# Designing a minibinder for a bacterial MOSC domain protein

The starting design is a 65-residue minibinder that rests its first helix, the following loop and its first strand against the target, a bacterial MOSC domain-containing protein.

Target sequence: MIRHIFIAPLKDAPAKSVEHVEALEEQGLEGDRYAEARNRKTPDCQVTFIELEEIAAFTAQTGLAMAPESPRRNIVTEGVRLNPLVGKRFRIGEALLEGLELCEPCGKFMRNTHREALKFFVHRGGLRARIVTGGQLRVGDKILAADE

Starting design: GTITLDELFEILIELAEVFDFKITVDPDEGDPDRAIVRIFFGDDEDDEEREEFKRRFIEYIRARR

In silico complex, binder last:
Amino acid sequence: MIRHIFIAPLKDAPAKSVEHVEALEEQGLEGDRYAEARNRKTPDCQVTFIELEEIAAFTAQTGLAMAPESPRRNIVTEGVRLNPLVGKRFRIGEALLEGLELCEPCGKFMRNTHREALKFFVHRGGLRARIVTGGQLRVGDKILAADE
Amino acid sequence: GTITLDELFEILIELAEVFDFKITVDPDEGDPDRAIVRIFFGDDEDDEEREEFKRRFIEYIRARR
Repeated sequence: MIRHIFIAPLKDAPAKSVEHVEALEEQGLEGDRYAEARNRKTPDCQVTFIELEEIAAFTAQTGLAMAPESPRRNIVTEGVRLNPLVGKRFRIGEALLEGLELCEPCGKFMRNTHREALKFFVHRGGLRARIVTGGQLRVGDKILAADE
Repeated sequence: GTITLDELFEILIELAEVFDFKITVDPDEGDPDRAIVRIFFGDDEDDEEREEFKRRFIEYIRARR
């Protein structure tokens, strides 16, 4: 299910937690930097997900704090494995999404958090997805495999 | 080959203080004890940034010998 939704209007703006947001078909989340970046040509710039469990596992393994907003992913999930969704479609409410690739760690992520995050979040950094059919996303919504 | 994944990440952590890059790590299909690490630079990186990265990478490897 969705535990947190974060949006930021600009690349370096602080992430803002919201209770709901519109997922805009083939664009991104309304009010988010990816949706405001007109004429983007890469589909991996629409919406990002990370598991709360991986953030918690980082703290458990290293003793270092990491807030849910610190990875700067849009959607923080609980109770769902994201990595198997690469190449798969899934629903959140009326929205239909498709997993594209894993969000692997980068230097900026490490510098904004901890040196230990670079290695830890390999294959744990979340999922990039595209929005196939738009709809509202809400905290508490379930993430369901699409049968169609 | 001649470097462990832990040693590689020690180098990559140092480089990540200065450079922006992404990393992927995949198992080597021919050898489960090996990994293939790929490093990607953003569209804003130029050839000079890539050459400086390579130079420092080699320096860090040589410093460990």

On the binder's helix, F9, I13 and A16 cover a largely nonpolar patch formed by target M110, L118 and V122. Around it, binder D6 pairs with target K119, and binder E14 and E17 with target R115. In the binder's loop, D20 forms a salt bridge with target R111. Backbone hydrogen bonds tie binder F21, I23 and V25 to target G107, P105 and H123, respectively.

All structures and binding changes here come from computer predictions of each variant's interface, not from measurements. Every trial makes substitutions in the binder and is compared with the baseline, the best design up to that point.

## Trial 1

Q: What do L12->Q and E17->S do to the starting design?

A: Predicted binding is weaker, so neither is kept. In the baseline, L12 only grazes target L118, while E17 lies against target M110 and pairs with target R115. Serine lacks glutamate's reach and charge, which may matter here. However, the variant cannot be placed reliably on the target, so its contacts are unknown.

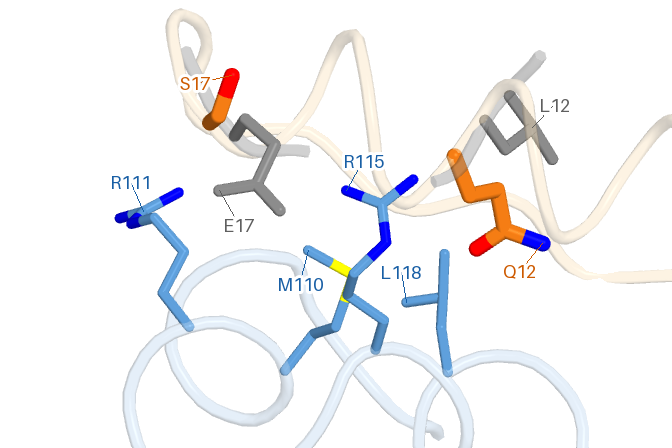
E17->S and L12->Q are overlaid on the baseline pose near target M110, R111, R115 and L118, with old side chains gray, new ones orange and target residues blue. Throughout, dashed lines are the polar contacts of just the one model drawn; some don't hold up in repeat predictions, and the text doesn't count them.

## Trial 2

Q: How does the design respond to D20->N and I23->V?

A: The pair is expected to help, and both enter the baseline. N20 gives up aspartate's salt bridge with target R111 and instead hydrogen-bonds to the backbone of target G107 and K108. An amide can donate hydrogen bonds where a carboxylate cannot, which may suit this spot. V23 keeps the backbone bond to target P105 and the packing against target L118. The contacts change at position 20, but neither substitution is tested alone.

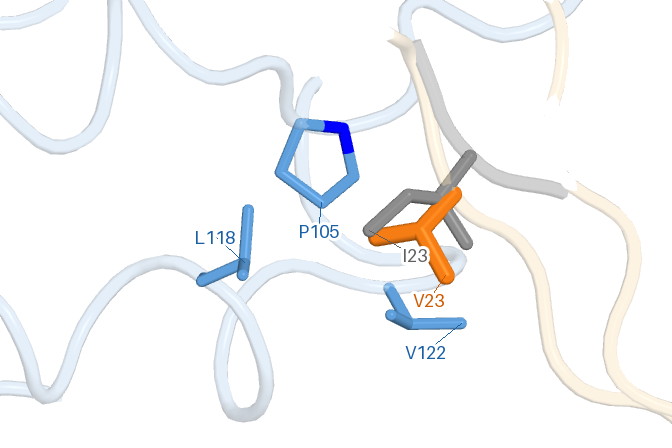
I23->V is shown beside target P105, L118 and V122.

## Trial 3

Q: What follows from F21->L in the loop?

A: It is predicted to be harmful, and F21 stays. Both residues make the same backbone hydrogen bond with target G107, so the contacts do not explain the difference.

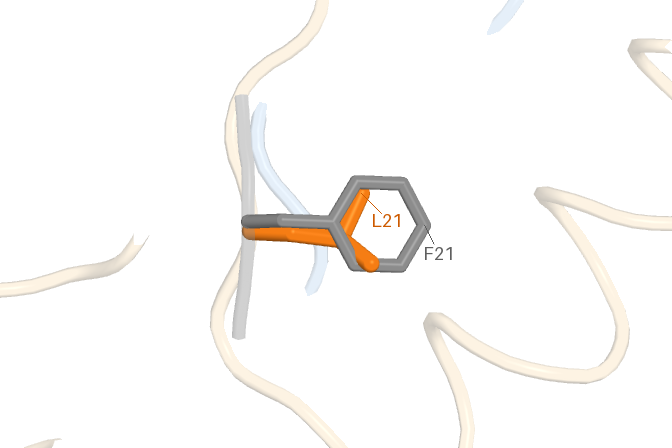
F21->L is shown with no target residue near enough to draw.

## Trial 4

Q: What happens with L5->G, L12->I, F19->P and F21->M together?

A: Predicted binding is much weaker, and all four are dropped. In the baseline, L5 rests on target K119, L12 brushes target L118, and the backbones of F19 and F21 bond to target R111 and G107. No dependable pose emerges for the variant. Glycine could loosen the helix and proline at 19 could reshape the loop, but these are guesses.

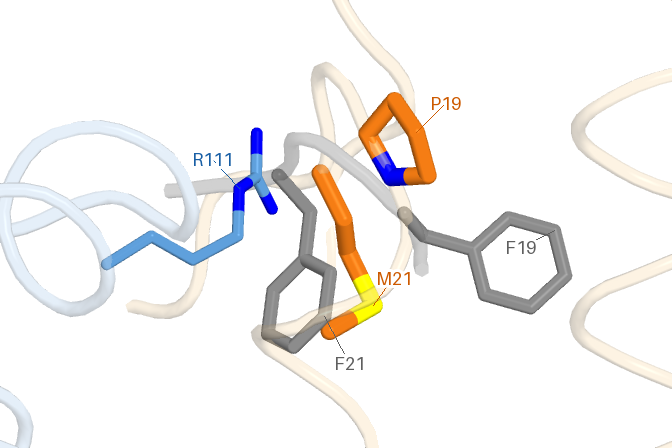
F21->M and F19->P are superimposed on the baseline pose near target R111.

## Trial 5

Q: How do F9->K and E17->Y fare?

A: They are expected to hurt badly and are discarded. The new contacts are uncertain because the variant has no convincing placement. Lysine replaces a ring that lies against target L118 and K119, bringing positive charge to an already basic surface. Tyrosine cannot reproduce the salt bridge from E17 to target R115. Either could contribute.

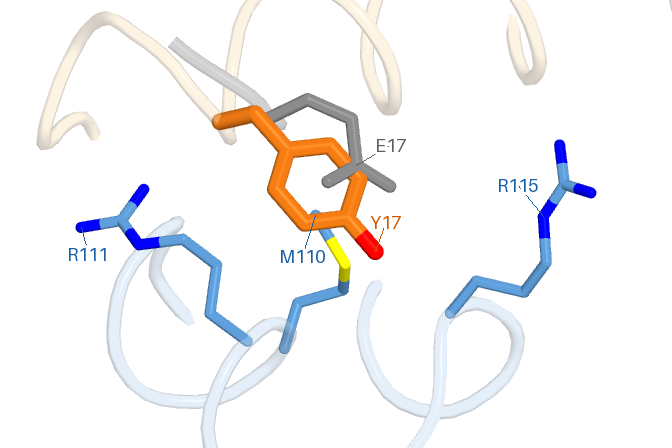
E17->Y is shown with target M110, R111 and R115.

## Trial 6

Q: What does E17->S do by itself?

A: Predicted binding is weaker, so the baseline keeps E17. Glutamate packs against target M110 and reaches the charge of target R115, whereas serine makes only glancing contact with target M110 and R111. This single substitution suggests that position 17 benefits from a long acidic side chain. It could also account for part of the loss in trial 1.

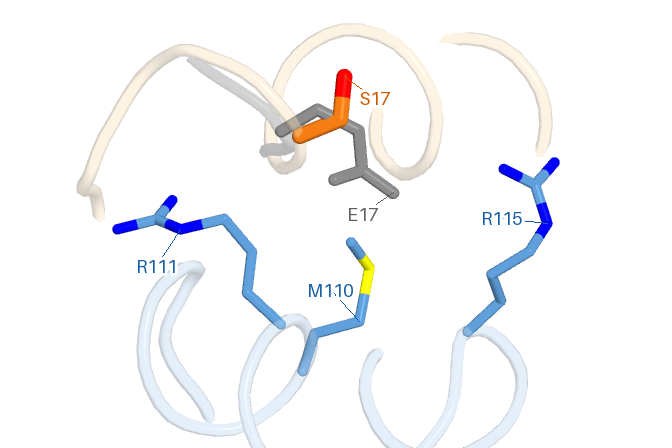
E17->S is shown next to target M110, R111 and R115.

## Trial 7

Q: What comes of F9->M, L12->Y, V23->N and T24->N?

A: The set is predicted to be very harmful and is set aside. In the baseline, F9 and V23 both contact target L118, L12 just reaches it, and T24 leans on target E104. Losing a ring, adding bulk and introducing a polar amide around that leucine may spoil the fit. With no trustworthy pose, the cause stays open.

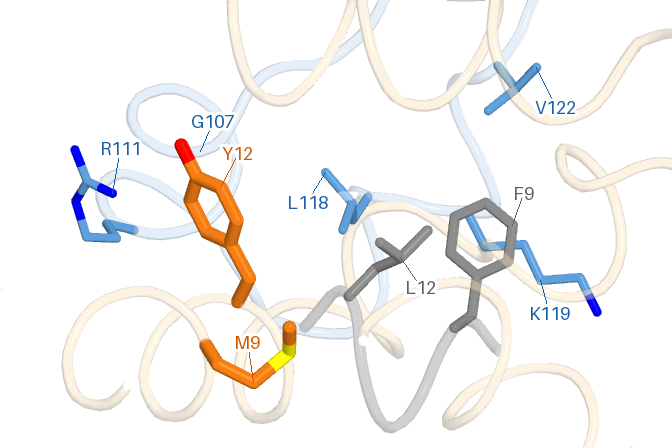
F9->M and L12->Y are laid over the baseline pose, with target G107, R111, L118, K119 and V122 drawn.

## Trial 8

Q: What is the effect of F9->N, F19->M, K22->F and D26->A?

A: Predicted binding is far weaker, and none carries forward. The variant's position on the target is unresolved. Asparagine is a small, polar substitute for the ring against target L118, and alanine cannot make the side-chain hydrogen bond available to D26, which contacts target H123. F19 bonds to target R111 through its backbone, which methionine could in principle preserve. Replacing K22 removes a like charge near target R128, but any benefit is hidden in this combination.

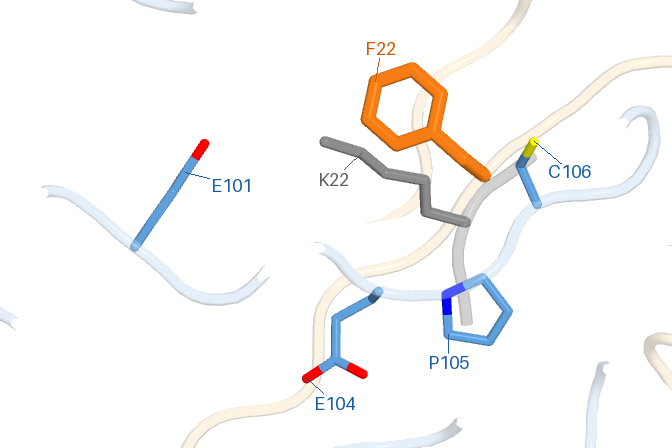
K22->F is shown among target E101, E104, P105 and C106.

## Trial 9

Q: Where do L5->M and T24->I leave the design?

A: They are predicted to be harmless but bring no clear gain, so the baseline stands. M5 has only a faint contact with target K119, where leucine packed against it. I24 rests on target E104 as threonine did, and binder K22 now does so too. These positions appear to allow some variation.

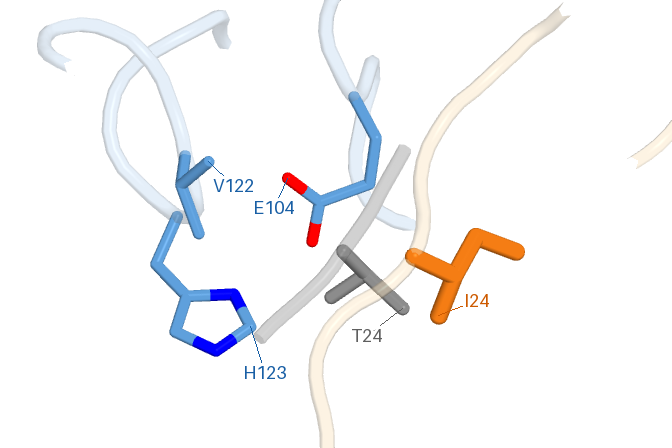
T24->I is shown with target E104, V122 and H123.

## Trial 10

Q: What do F9->Q, E17->K, K22->R and V25->T do together?

A: They are expected to hurt greatly and are not retained. No reliable pose is found. Lysine at 17 would turn attraction to target R115 into repulsion, while arginine at 22 keeps a positive charge near target R128. Glutamine and threonine add polarity where F9 meets target L118 and V25 meets target V122. The individual effects cannot be separated.

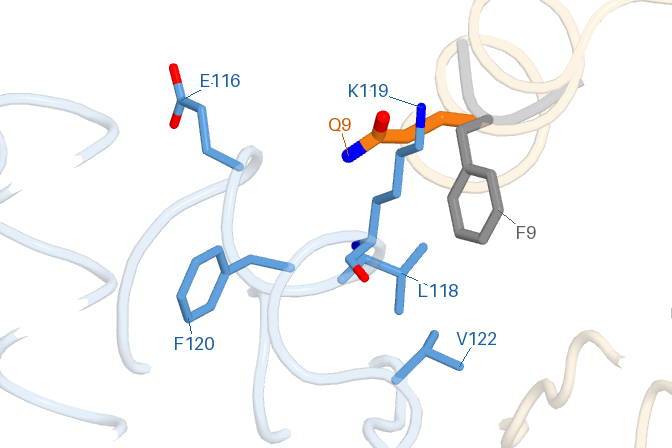
F9->Q is overlaid on the baseline pose near target L118, K119 and V122.

## Trial 11

Q: How does F21->P affect the design?

A: Predicted binding is stronger, and P21 joins the baseline. The backbone hydrogen bond with target G107 remains, while binder N20 gains packing against target C106 and binder K22 against target E104. Proline restricts backbone rotation, so it may hold the loop in a shape that seats its neighbours better. Leucine, tried in trial 3, offers no such restraint.

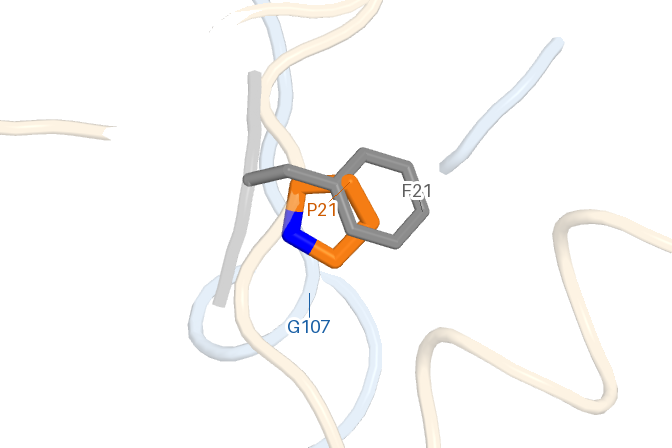
F21->P is shown beside target G107.

## Trial 12

Q: What results from E14->D and R38->T?

A: Predicted binding is essentially unchanged, and the pair is not adopted. The shorter D14 still forms the salt bridge with target R115, suggesting that either acid serves. Position 38, on the binder's second strand, has no lasting target contact before or after. Binder D44 loses a salt bridge with target K41, at no apparent net cost.

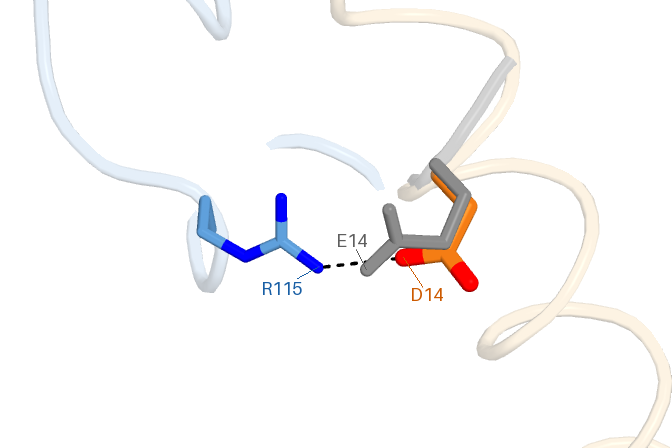
E14->D is shown with target R115.

## Trial 13

Q: How does the helix respond to D6->A, F9->M, A16->L and E17->H?

A: Predicted binding is much weaker, so the baseline holds. A6 loses the salt bridge with target K119, and M9 contacts target L118 but no longer K119. H17 only skims target M110 and R111, without pairing with target R115. The larger L16 keeps its backbone bond to target R111 and extends its packing from target M110 to G107 and L118.

Other contacts shift as well. Binder L5 leaves target K119, binder I13 leaves target L118, and binder E10 replaces E14 as a partner for target R115. Binder T24 gains contact with target V122 and H123. The helix seems to sit differently, with the new packing failing to offset the losses.

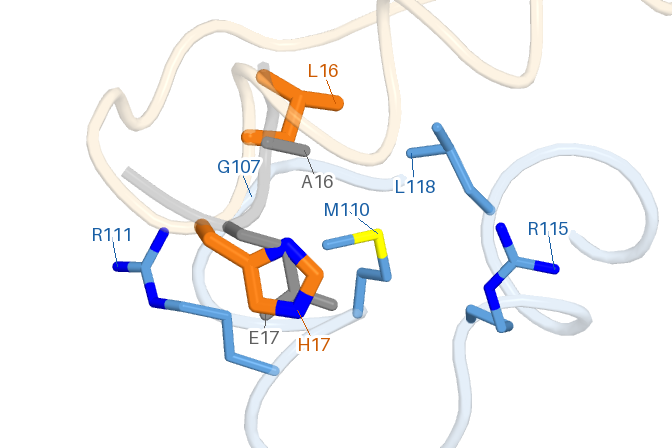
A16->L and E17->H are shown with target G107, M110, R111, R115 and L118.

## Trial 14

Q: What happens with T24->S, V25->A, R38->T and R50->I?

A: The set is predicted to be helpful, and all four carry forward. S24 keeps the packing against target E104 and adds a hydrogen bond to it. A25 retains its backbone bond to target H123 but gives up contact with target V122, which binder F9 picks up. Smaller strand residues may allow a closer fit, though no single substitution can take the credit. Positions 38 and 50, the latter on the binder's second helix, make no sustained target contact in either design.

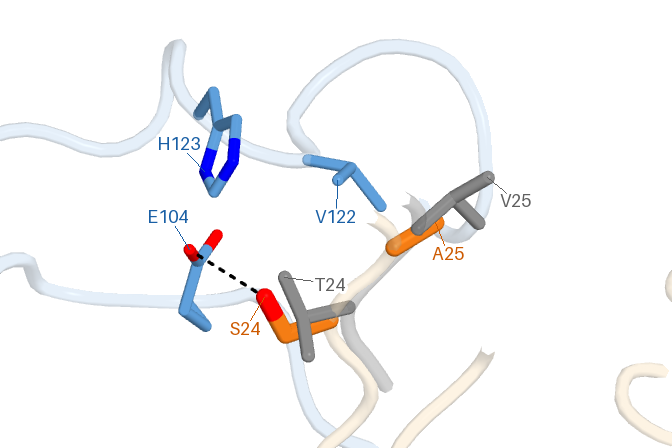
T24->S and V25->A are shown near target E104, V122 and H123.

## Trial 15

Q: What do L8->M, E14->D, K22->S and E49->D bring?

A: Predicted binding is stronger, making this the new baseline. K22 packed against target E104 and C106 but held a positive charge near target R128. S22 removes that charge and only lightly touches target P105 and C106, while binder F40 now packs against target E104. Relief of repulsion is a plausible reason, although the substitution is not isolated. D14 preserves the salt bridge with target R115, and positions 8 and 49 remain without steady target contact.

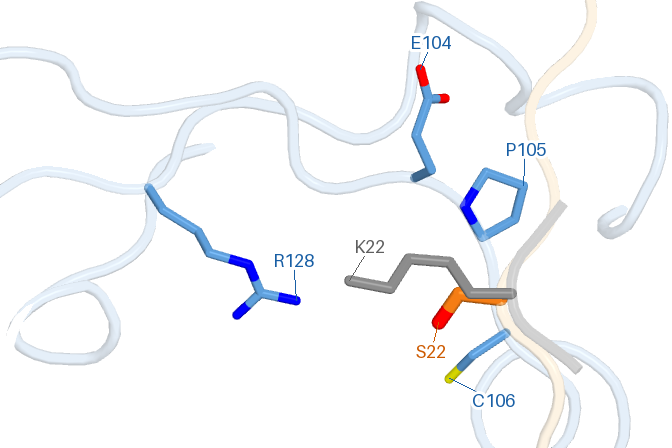
K22->S is shown with target E104, P105, C106 and R128.

## Trial 16

Q: What does F57->L do on the second helix?

A: It is predicted to be neutral, and F57 is retained. Neither side chain makes a persistent contact with the target, consistent with the lack of effect.

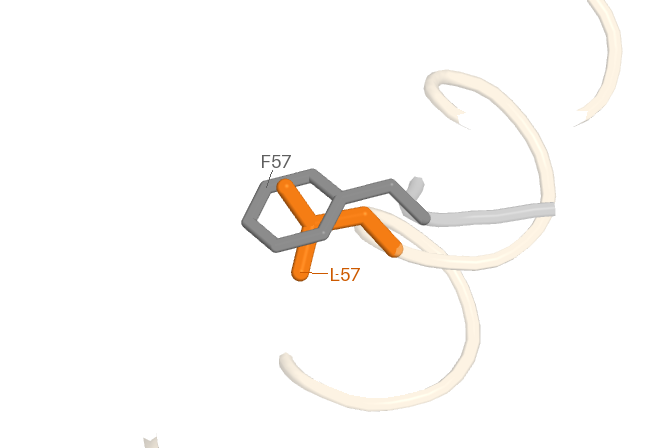
F57->L is shown without target residues, as none lies close enough.

## Trial 17

Q: What is the effect of P21->F and S22->A?

A: The pair is expected to hurt and is left out. F21 keeps the backbone bond with target G107, and A22 packs against target E104 and C106, where serine had only light contacts. However, binder N20 loses its packing against target C106 and its hydrogen bond to target G107, and binder F40 leaves target E104. This fits the idea that proline organizes the loop, though alanine may share responsibility.

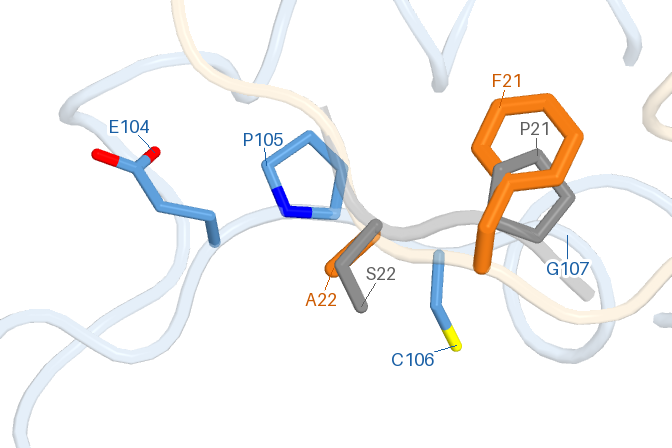
P21->F and S22->A are shown beside target E104, P105, C106 and G107.

## The final design

The best design comes from trial 15 and also carries the substitutions from trials 2, 11 and 14. Its predicted binding is much stronger than that of the starting design, and its interface is modelled with confidence.

Final design: GTITLDEMFEILIDLAEVFNPSVSADPDEGDPDRAIVTIFFGDDEDDEDIEEFKRRFIEYIRARR

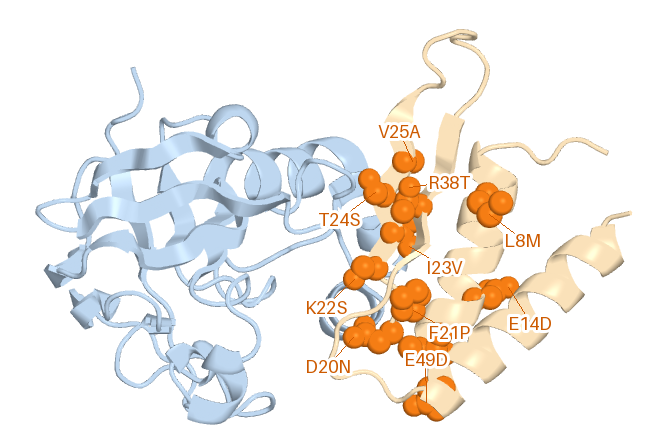
The final complex shows the target in pale blue and the binder in pale orange, with side chains that differ from the start as orange spheres.

## What this target wants from a binder

The predictions favor nonpolar side chains at binder positions 9, 13, 16 and 23, covering target M110, L118 and V122. Acids at 6, 14 and 17 complement target K119 and R115. Either acid appears to serve at 14, while glutamate is favored at 17.

In the binder's loop, the predictions favor proline at 21, with N20 bonding to the backbone of target G107 and K108. Along the strand, the best design uses small residues, S22, V23, S24 and A25, keeping backbone bonds to target P105 and H123 and adding a serine hydrogen bond to target E104. Binder D26, F40 and D44 complete the interface at target H123, E104 and K11, respectively.

The predictions argue against removing the acid at 17 or putting leucine at 21. They also caution against replacing F9, since every variant that does so has much weaker predicted binding, though always alongside other substitutions. More tentatively, they favor keeping positive charge away from target R115, K119 and R128.